# Mutating an antibody Fv against an N-acetyltransferase

The starting design, an antibody Fv, was modelled lying across several strands and neighbouring loops of its target, an N-acetyltransferase from the FCB group of bacteria. All structures and binding outcomes here were computed, and none was tested by experiment.

Target sequence: MVNHDIKLSEQDHKGRAYLEIDGQTRAEMTYSLAGSKLLIIDHTEVDESLQGQGVGRKLLDKVIELVRERKLKVLPLCPYAKAQFEKDENIQDVLRGK

Starting design: VH: QVQLTESGPGLVAPSQSLSITCTVSGFSVSSYELHWVRQPPGKGLEWLVVISSNGQKHYNSALKSRLSISKDNSKSQVFLKMNSLQTDDTAMYYCARNKSMEYWGQGTTLTVSS VL: DIELTQSPATLSVTPGDSVSLSCRASQSVDVLLHWYQQKSHESPRLLIKYILLLESGIPSRFSGSGSGTDFTLSINSVETEDFGMYFCQQHEGSPWTFGGGTKLEIK

Folding the sequences together gives this model.
């Protein structure tokens, strides 16, 4: 597995954490910024060739870094993110309503 | 370009079954959920059913006994079947992507008439 | 089912007027409330998601506000292309329901 940095891109109220290989997005997690305090994770996609390598969690961790830096709360609507928050108590502090 | 295109029989007799297809391009049906929504002529929108990215299904309980949904990832298609059609099932039928329905097909008209 | 009640049913305005369309939910839908525009003979088009977030390509004269059960779509200085139907939709609780719509028409 080749190590690649997860990048962030944000325009207006929408953003994504993504993995780019050879100029092509191979994995991404998209979010929406609702007001000044809420980040909504709405989609995760990982190319089949990258599945099983922990890329989805790397995307989530990058989004959580952003959330903590900006002091936001998270509403995880996408199934992958929701499942990660449900099983990992160490990141549940950023969930909306906590 | 994200596109959704519905296709169906147009006219069906009462008591028969509807089968309609949503063909998508620009995204994978294995990565997004697809919804069916209908709109009777001159009326509002009614959500019918969703199939999630992993194949899980969730139905409008009022219609659950008559609906089934399936998909074929390799053909980029989602299928809706509705049994026991009556004239009040006459409507435009749409497929749409995700719960926020950011993309809609153009719709396919179903008329249920003798 | 979560009922969404839209009012008024019809709103007749002159281009240039500013308007507000109401959507009220029978129980809280949290932030999971979206607004759609539907012009005659067209598919619905997402305008605003999560109460207040404008979709790409939607003019800034559209805005959304509200919380929980009481939501508003506002159009500042209506243009001729804005006439049509407007629907709210929730996905907090199944079945995912739409409001009955508000028709925005030329006076």
């Amino acid at each position: 597995m080749v190590n690649h940095d997860i990048k962030l891109s944000e325009q207006d109220h929408k953003g994504r954490a993504y993995l780019e290989i050879d100029g092509q997005t191979r994995a991404e997690m998209t979010y929406s910024l609702a007001g000044s305090k809420l980040l909504i994770i709405d989609h995760t996609e990982v190319d089949e060739s990258l599945q099983g390598q922990g890329v989805g969690r790397k995307l989530l961790d990058k989004v959580i870094e952003l959330v903590r830096e900006r002091k936001l709360k998270v509403l995880p609507l996408c199934p992958y993110a929701k499942a990660q928050f449900e099983k990992d108590e160490n990141i549940q502090d950023v969930l909306r309503g906590k | 370009q994200v596109q959704l295109t519905e296709s169906g029989p147009g006219l069906v007799a009462p008591s028969q079954s509807l089968s309609i297809t949503c063909t998508v391009s620009g995204f994978s049906v294995s990565s997004y959920e697809l919804h069916w929504v209908r709109q009777p002529p001159g009326k509002g929108l009614e959500w019918l059913v969703v199939i999630s990215s992993n194949g899980q299904k969730h139905y409008n309980s009022a219609l659950k006994s008559r609906l089934s949904i399936s998909k074929d990832n390799s053909k980029s298609q989602v299928f809706l079947k509705m049994n026991s059609l009556q004239t009040d099932d006459t409507a435009m039928y749409y497929c749409a992507r995700n719960k926020s329905m950011e993309y809609w097909g153009q719709g396919t008209t179903l008329t249920v008439s003798s | 089912d979560i009922e969404l009640t839209q009012s008024p049913a019809t709103l007749s305005v002159t281009p240039g007027d500013s308007v507000s369309l109401s959507c009220r939910a029978s129980q809280s839908v949290d932030v999971l409330l979206h607004w759609y525009q539907q012009k005659s003979h067209e598919s619905p088009r997402l305008l605003i998601k999560y109460i207040l977030l404008l979709e790409s390509g939607i003019p800034s004269r559209f805005s959304g506000s509200g919380s929980g059960t009481d939501f508003t779509l506002s159009i500042n200085s209506v243009e001729t292309e804005d006439f049509g139907m407007y629907f709210c939709q929730q996905h907090e609780g199944s079945p995912w329901t739409f409001g009955g719509g508000t028709k925005l028409e030329i006076k």

Antibody residues are marked VH or VL and numbered sequentially along each chain; unmarked residues belong to the target.

VL supplied most of the contacts. In CDR-L1, VL Val31 and VL Leu32 packed against Leu38 and Leu77, while VL Asp30 paired with Arg96. In CDR-L2, VL Tyr50 covered Ser32, Ile40 and Leu77, VL Leu53 met His13, Leu33 and Ala34, and VL Glu55 paired with Lys14. Framework residue VL Lys49 formed a salt bridge with Asp42 but lay near the like charge of Lys14. In CDR-H1, VH Ser31 touched Glu45 and VH Tyr32 engaged His43.

Each variant was made from, and compared with, the parent sequence, meaning the best design up to that point.

## VH Tyr32→Glu, VL Leu32→Met and VL Ser56→Asp

VH Tyr32 both packed against and hydrogen-bonded to His43, VL Leu32 rested on Leu77, and VL Ser56 grazed Lys14. The predicted effect of replacing them with glutamate, methionine and aspartate was a loss of binding. The variant could not be placed reliably on the target and was dropped. Removing the aromatic ring from His43 was a plausible cause, though not separable from the other changes.

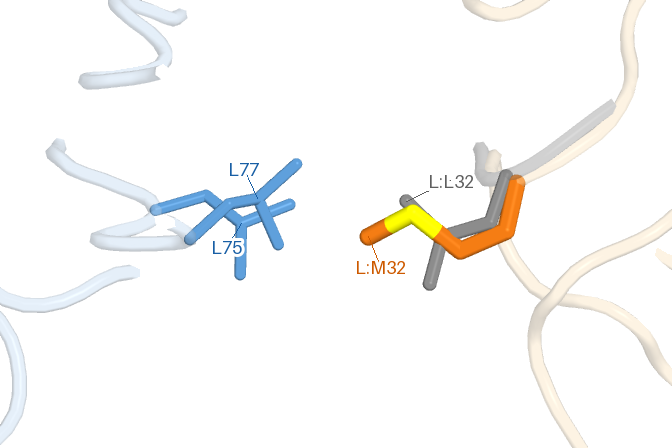
VL Leu32→Met near Leu75 and Leu77, overlaid on the parent's pose, with the old side chain gray, the new one orange and target residues blue. In every panel, a dashed line is a polar contact in that particular model; a bond that most other predictions lack is treated as absent in the text.

## VH Tyr32→Arg and VL Leu32→Ala

The same partners of His43 and Leu77 became arginine and alanine. The predicted outcome was a decline, and no dependable pose emerged. Arginine can donate hydrogen bonds but lacks tyrosine's shape, while alanine was probably too short to cover Leu77.

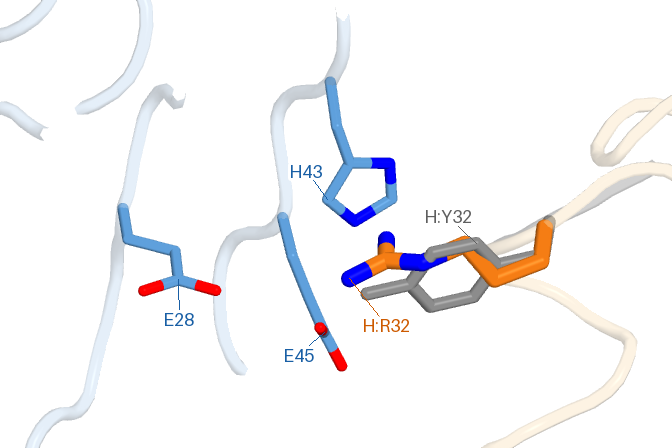
VH Tyr32→Arg near Glu28, His43 and Glu45, overlaid on the parent's pose.

## VL Leu52→Ile and VL Leu53→Phe

VL Leu52 only brushed Gly35, whereas VL Leu53 fitted against His13, Leu33 and Ala34. With isoleucine and phenylalanine in their places, predicted binding weakened relative to the parent sequence, and the pose became uncertain. Both mutations preserved hydrophobicity, suggesting that shape mattered here too.

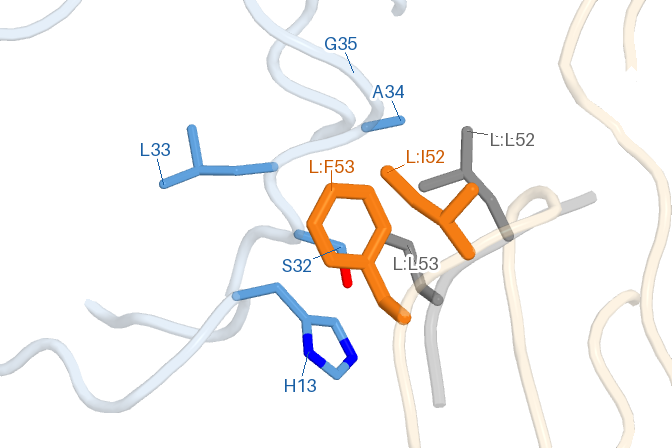
VL Leu52→Ile and Leu53→Phe beside His13 and the Ser32–Gly35 segment.

## VH Asn98→Gly and VL Leu54→Arg

Neither VH Asn98, in CDR-H3, nor VL Leu54 held a steady contact. When glycine and arginine were introduced, the predicted verdict was improvement, and this variant became the parent sequence.

VL Arg54 made a backbone hydrogen bond to His13. VH Gly98 touched nothing steadily, but its neighbour VH Lys99 now packed against Leu77. Glycine permits backbone angles that other residues resist and may have let the loop settle.

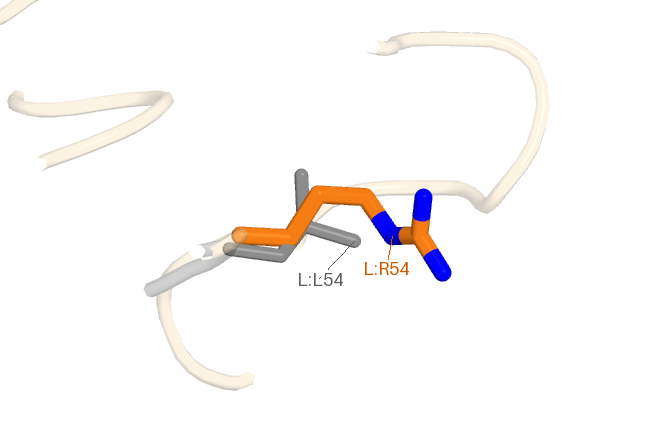
VL Leu54→Arg, with no target residue close enough to be drawn.

## VH Lys99→Phe and VL Asp30→Tyr

VH Lys99 lay against Leu77, and VL Asp30 formed the salt bridge with Arg96. The binding prediction for this pair of aromatic substitutions was a large loss, with no reliable pose. Tyrosine could not supply the negative charge for Arg96, and a rigid phenyl ring may not have fitted where lysine could bend.

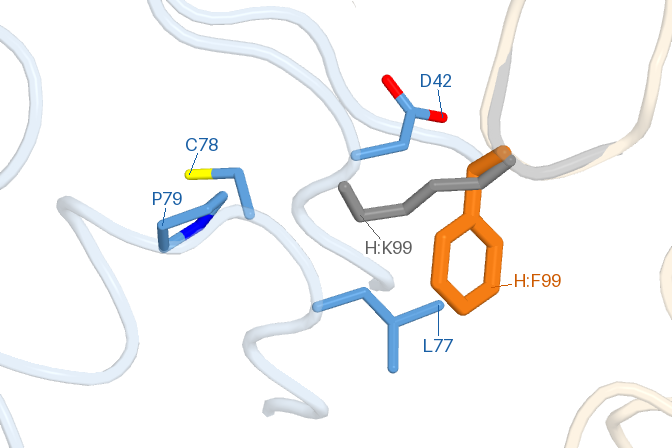
VH Lys99→Phe near Asp42, Leu77, Cys78 and Pro79.

## VH Ser31→Asp, VL Val31→Ile and VL Lys49→Arg

In the parent sequence, VH Ser31 hydrogen-bonded to Glu45, VL Val31 packed against Leu38, and VL Lys49 remained near Lys14. They became aspartate, isoleucine and arginine. The predicted outcome was a steep decline, leaving the complex poorly defined. Aspartate probably repelled Glu45, although the two larger VL side chains could also have caused crowding.

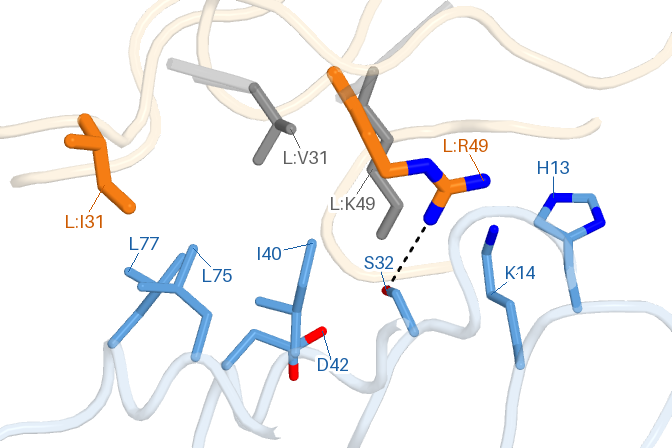
VL Lys49→Arg and Val31→Ile with target residues including Lys14, Ile40, Asp42 and Leu77.

## VH His58→Tyr and VL Arg54→Leu

VH His58, which had no steady contact, became tyrosine, and VL Arg54, bonded through the backbone to His13, returned to leucine. Predicted binding was essentially unchanged, so the parent sequence stayed.

VH Tyr58 found no partner, and VL Leu54 kept the hydrogen bond. That bond therefore did not require arginine, which hinted that VH Gly98 had contributed to the earlier gain.

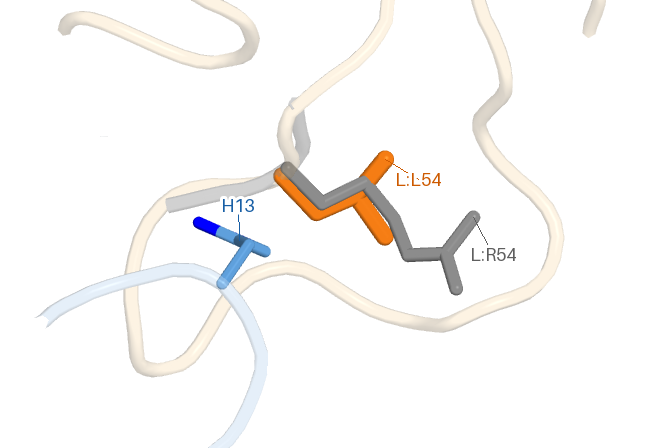
VL Arg54→Leu beside His13.

## VH Ser30→Lys and VH Ser31→Phe

VH Ser30 made no lasting contact, while VH Ser31 packed against and hydrogen-bonded to Glu45. With lysine and phenylalanine introduced, the model favoured binding more, and both were carried forward.

VH Phe31 gave up the bond to Glu45 but still packed against it, and VH Lys30 just reached Glu48. A broad ring can cover the nonpolar stem of a glutamate, and a positive charge suits acidic surroundings. Either could have helped.

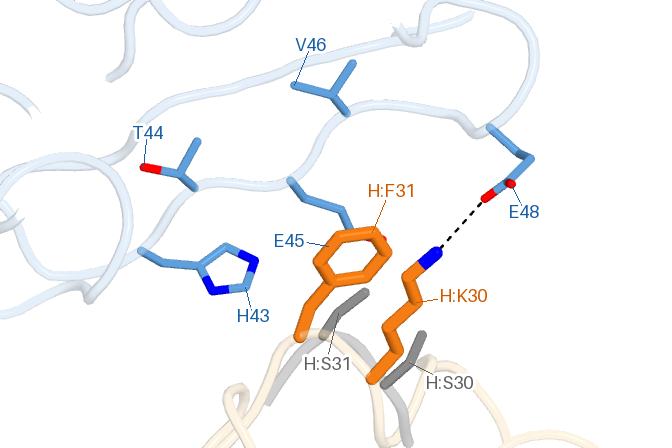
VH Ser30→Lys and Ser31→Phe beside His43, Thr44, Glu45, Val46 and Glu48.

## VH Ser52→Trp, VH Lys99→Val and VH Glu102→Asp

Of these three residues, only VH Lys99 had a steady partner, Leu77. The prediction for tryptophan, valine and aspartate together was a gain, giving a new parent sequence.

VH Trp52 packed against the helix residue Pro79, as did the unmutated VH Asn54. VH Val99 kept the Leu77 contact, and VH Asp102 made none. Aromatic rings pack well on proline, so extending the interface into CDR-H2 was the likeliest explanation.

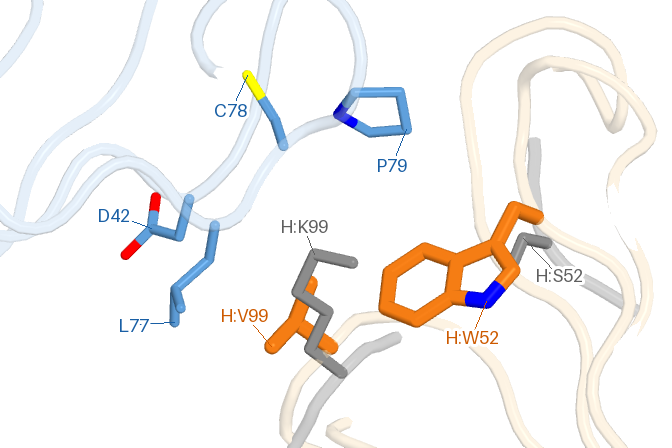
VH Ser52→Trp and Lys99→Val near Asp42, Leu77, Cys78 and Pro79.

## VH Tyr32→Ile, VL Tyr50→Trp and VL Glu55→Tyr

These mutations replaced three contact residues: VH Tyr32 at His43, VL Tyr50 across Ser32, Ile40 and Leu77, and VL Glu55, paired with Lys14. The predicted outcome was a severe decline, without a credible pose. Isoleucine had no side-chain hydrogen bond to offer, tyrosine could form no salt bridge, and tryptophan may have overfilled its site.

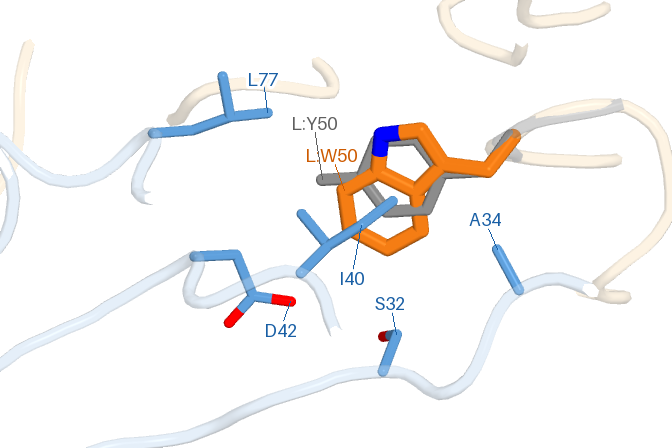
VL Tyr50→Trp among Ser32, Ala34, Ile40, Asp42 and Leu77.

## VH His58→Asn, VH Ser100→Thr and VL Leu33→Phe

None of the three original residues touched the target steadily. With asparagine, threonine and phenylalanine in place, predicted binding improved relative to the parent sequence, and all three were retained. The new residues made no steady contacts either, so the interface did not explain the gain. An indirect effect on loop shape was possible.

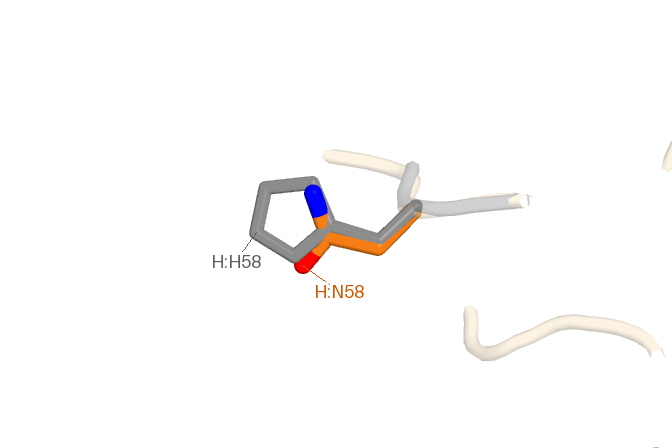
VH His58→Asn, with no target residue close enough to be drawn.

## VH Glu33→Ala and VL Gly93→Asn

VH Glu33 skimmed Pro79, and VL Gly93, in CDR-L3, had no steady partner. When alanine and asparagine were introduced, the predicted verdict was no real change, and neither was kept. Neither new residue engaged the target, suggesting that the light touch on Pro79 had been dispensable.

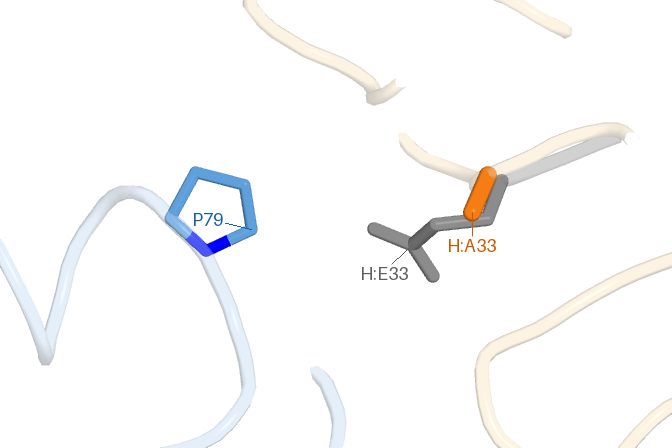
VH Glu33→Ala beside Pro79.

## VL Glu92→Lys and VL Pro95→Ile

Neither of these CDR-L3 residues held a target contact. Reversing the charge of one and replacing the proline with isoleucine left the binding prediction about level, and the parent sequence stood. The replacements also made no steady contacts, consistent with a loop lying outside the interface.

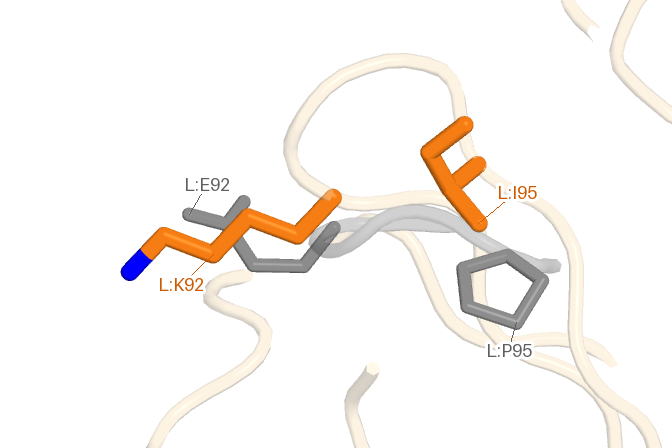
VL Glu92→Lys and Pro95→Ile, with no target residue close enough to be drawn.

## VH Tyr32→Ile, VH Ser53→Trp and VH Val99→Met

VH Tyr32 still held His43, VH Ser53 grazed Pro79, and VH Val99 now only brushed Asp42 and Leu77. They became isoleucine, tryptophan and methionine. The predicted outcome was a sharp decline, with no settled pose. Losing the tyrosine was again a likely cause, though a second tryptophan near Pro79 may also have been too bulky.

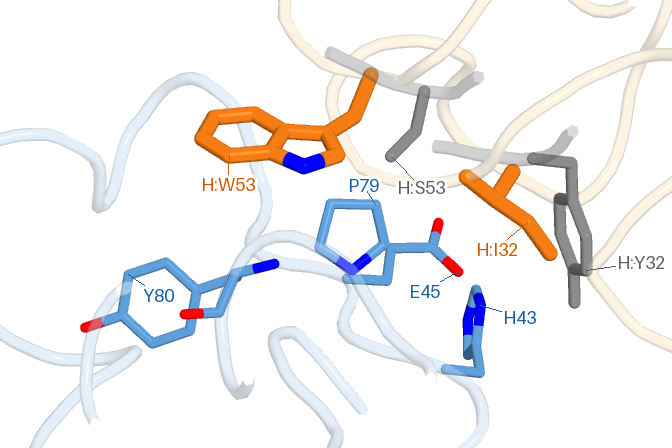
VH Tyr32→Ile and Ser53→Trp near His43, Glu45, Pro79 and Tyr80.

## VL Leu32→Phe, VL Tyr50→Ser and VL Leu53→Gln

Together, these VL residues covered Leu77, Ile40, Ser32, Ala34 and His13. With phenylalanine, serine and glutamine substituted, predicted binding was far weaker than for the parent sequence, and the Fv could not be positioned with confidence. The two polar replacements probably stripped cover from a largely nonpolar patch, which the added ring did not make good.

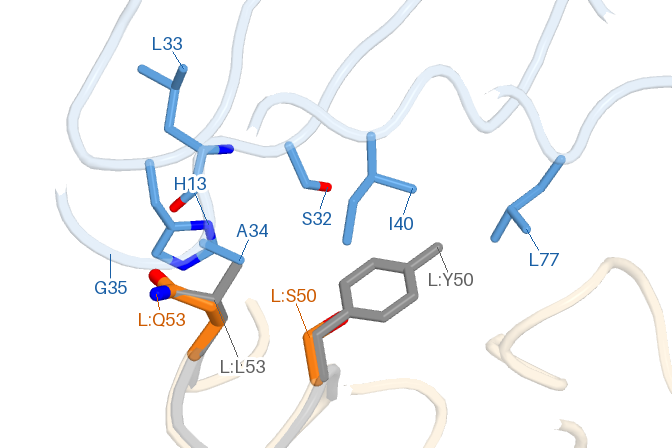
VL Tyr50→Ser and Leu53→Gln near His13, Ser32–Gly35, Ile40 and Leu77, overlaid on the parent's pose.

## VH Lys30→Ser, VH Phe31→Ser and VL Arg54→Leu

These mutations restored three starting residues. VH Lys30 had been grazing Glu48 and Gln51. VH Phe31 had by now packed against both Glu45 and Val46 and made a backbone hydrogen bond to His43, while VL Arg54 made its backbone bond to His13. The predicted verdict was impairment, and the reversions were rejected.

Only the packing of VH Ser31 against Glu45 survived. Since reverting VL Arg54 had earlier seemed harmless, the VH pair probably mattered more, although the His13 bond was also lost this time.

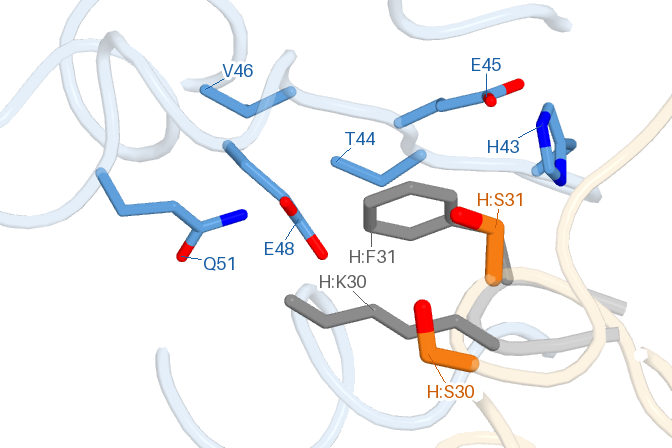
VH Lys30→Ser and Phe31→Ser beside His43–Val46, Glu48 and Gln51.

## VH Phe31→Asp and VL Tyr50→Ile

VH Phe31 lay along His43, Glu45 and Val46, and VL Tyr50 spanned Ser32, Ile40 and Leu77. The prediction for exchanging these rings for aspartate and isoleucine was a heavy loss, with no trustworthy pose. Aspartate again put a negative charge beside Glu45, and isoleucine probably lacked tyrosine's reach and flat face.

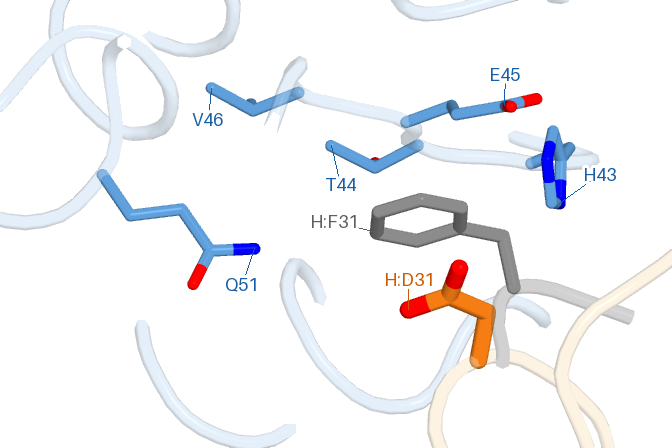
VH Phe31→Asp beside His43, Thr44, Glu45, Val46 and Gln51.

## VH Phe31→Pro, VH Tyr32→Glu and VL Leu53→Gly

The two VH rings engaged the strand from His43 to Val46, and VL Leu53 packed against His13 and Ala34. They became proline, glutamate and glycine. The predicted outcome was a large decline.

VH Pro31 scarcely reached Glu45. VH Glu32 still packed against His43 but lost the hydrogen bond and approached the like charge of Glu28. VL Gly53 made no steady contact, and the bonds from VL Arg54 to His13 and VL Ser56 to Lys14 disappeared. New contacts formed (VH Lys30 with Glu45, VH Glu33 with His43, VH Trp52 with Leu77), but this apparent rearrangement did not compensate.

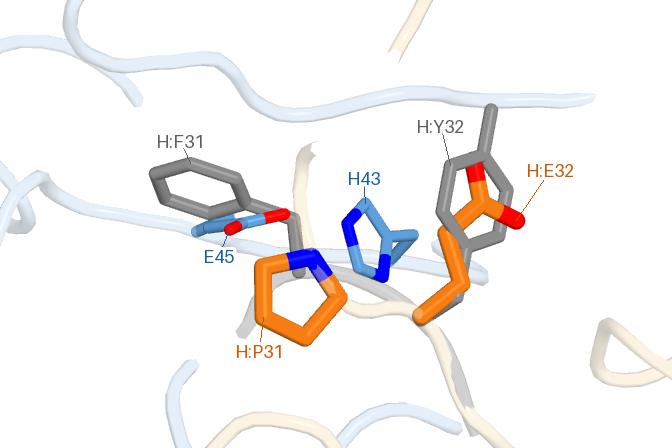
VH Phe31→Pro and Tyr32→Glu near His43 and Glu45, with the parent overlaid on the variant's pose.

## The resulting design

The best design was the one completed by VH His58→Asn, VH Ser100→Thr and VL Leu33→Phe. It also carried VH Lys30, Phe31, Trp52, Gly98, Val99 and Asp102, together with VL Arg54. Its interface was modelled with confidence, and its predicted binding was far better than that of the starting design.

Final design: VH: QVQLTESGPGLVAPSQSLSITCTVSGFSVKFYELHWVRQPPGKGLEWLVVIWSNGQKNYNSALKSRLSISKDNSKSQVFLKMNSLQTDDTAMYYCARGVTMDYWGQGTTLTVSS VL: DIELTQSPATLSVTPGDSVSLSCRASQSVDVLFHWYQQKSHESPRLLIKYILLRESGIPSRFSGSGSGTDFTLSINSVETEDFGMYFCQQHEGSPWTFGGGTKLEIK

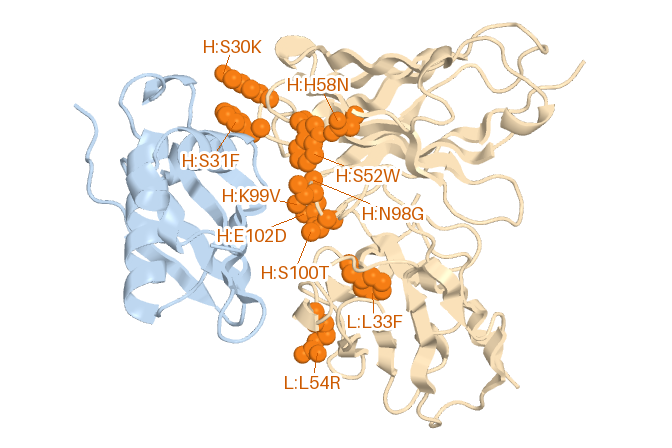
The final complex, with the target pale blue, the Fv pale orange and side chains that differ from the start shown as orange spheres.

## What the predictions favoured for this target

The predictions favoured close-fitting cover of the largely nonpolar strand surface and adjoining Leu77. VL Tyr50 spanned Ser32, Ile40 and Leu77, flanked by aliphatic VL Val31 on Leu38, VL Leu32 on Leu77 and VL Leu53 on His13 and Ala34. Around this patch, acidic VL Asp30 paired with Arg96, VL position 54 made a backbone bond to His13, and VL Ser56 hydrogen-bonded to Lys14.

On VH, the predictions favoured aromatic side chains: Tyr32 to pack against and hydrogen-bond to His43, Phe31 along Glu45 and Val46, and Trp52, supported by Asn54, on Pro79. The tested CDR-L3 positions made little difference.

They disfavoured acidic residues at VH positions 31 and 32, near Glu45 and Glu28, and every variant that replaced VH Tyr32, VL Leu32, VL Tyr50 or VL Leu53, whether with larger or smaller residues. Because mutations always came in groups, these preferences remained inferences. In general, predicted gains came from building on loosely engaged positions while preserving the closely packed ones.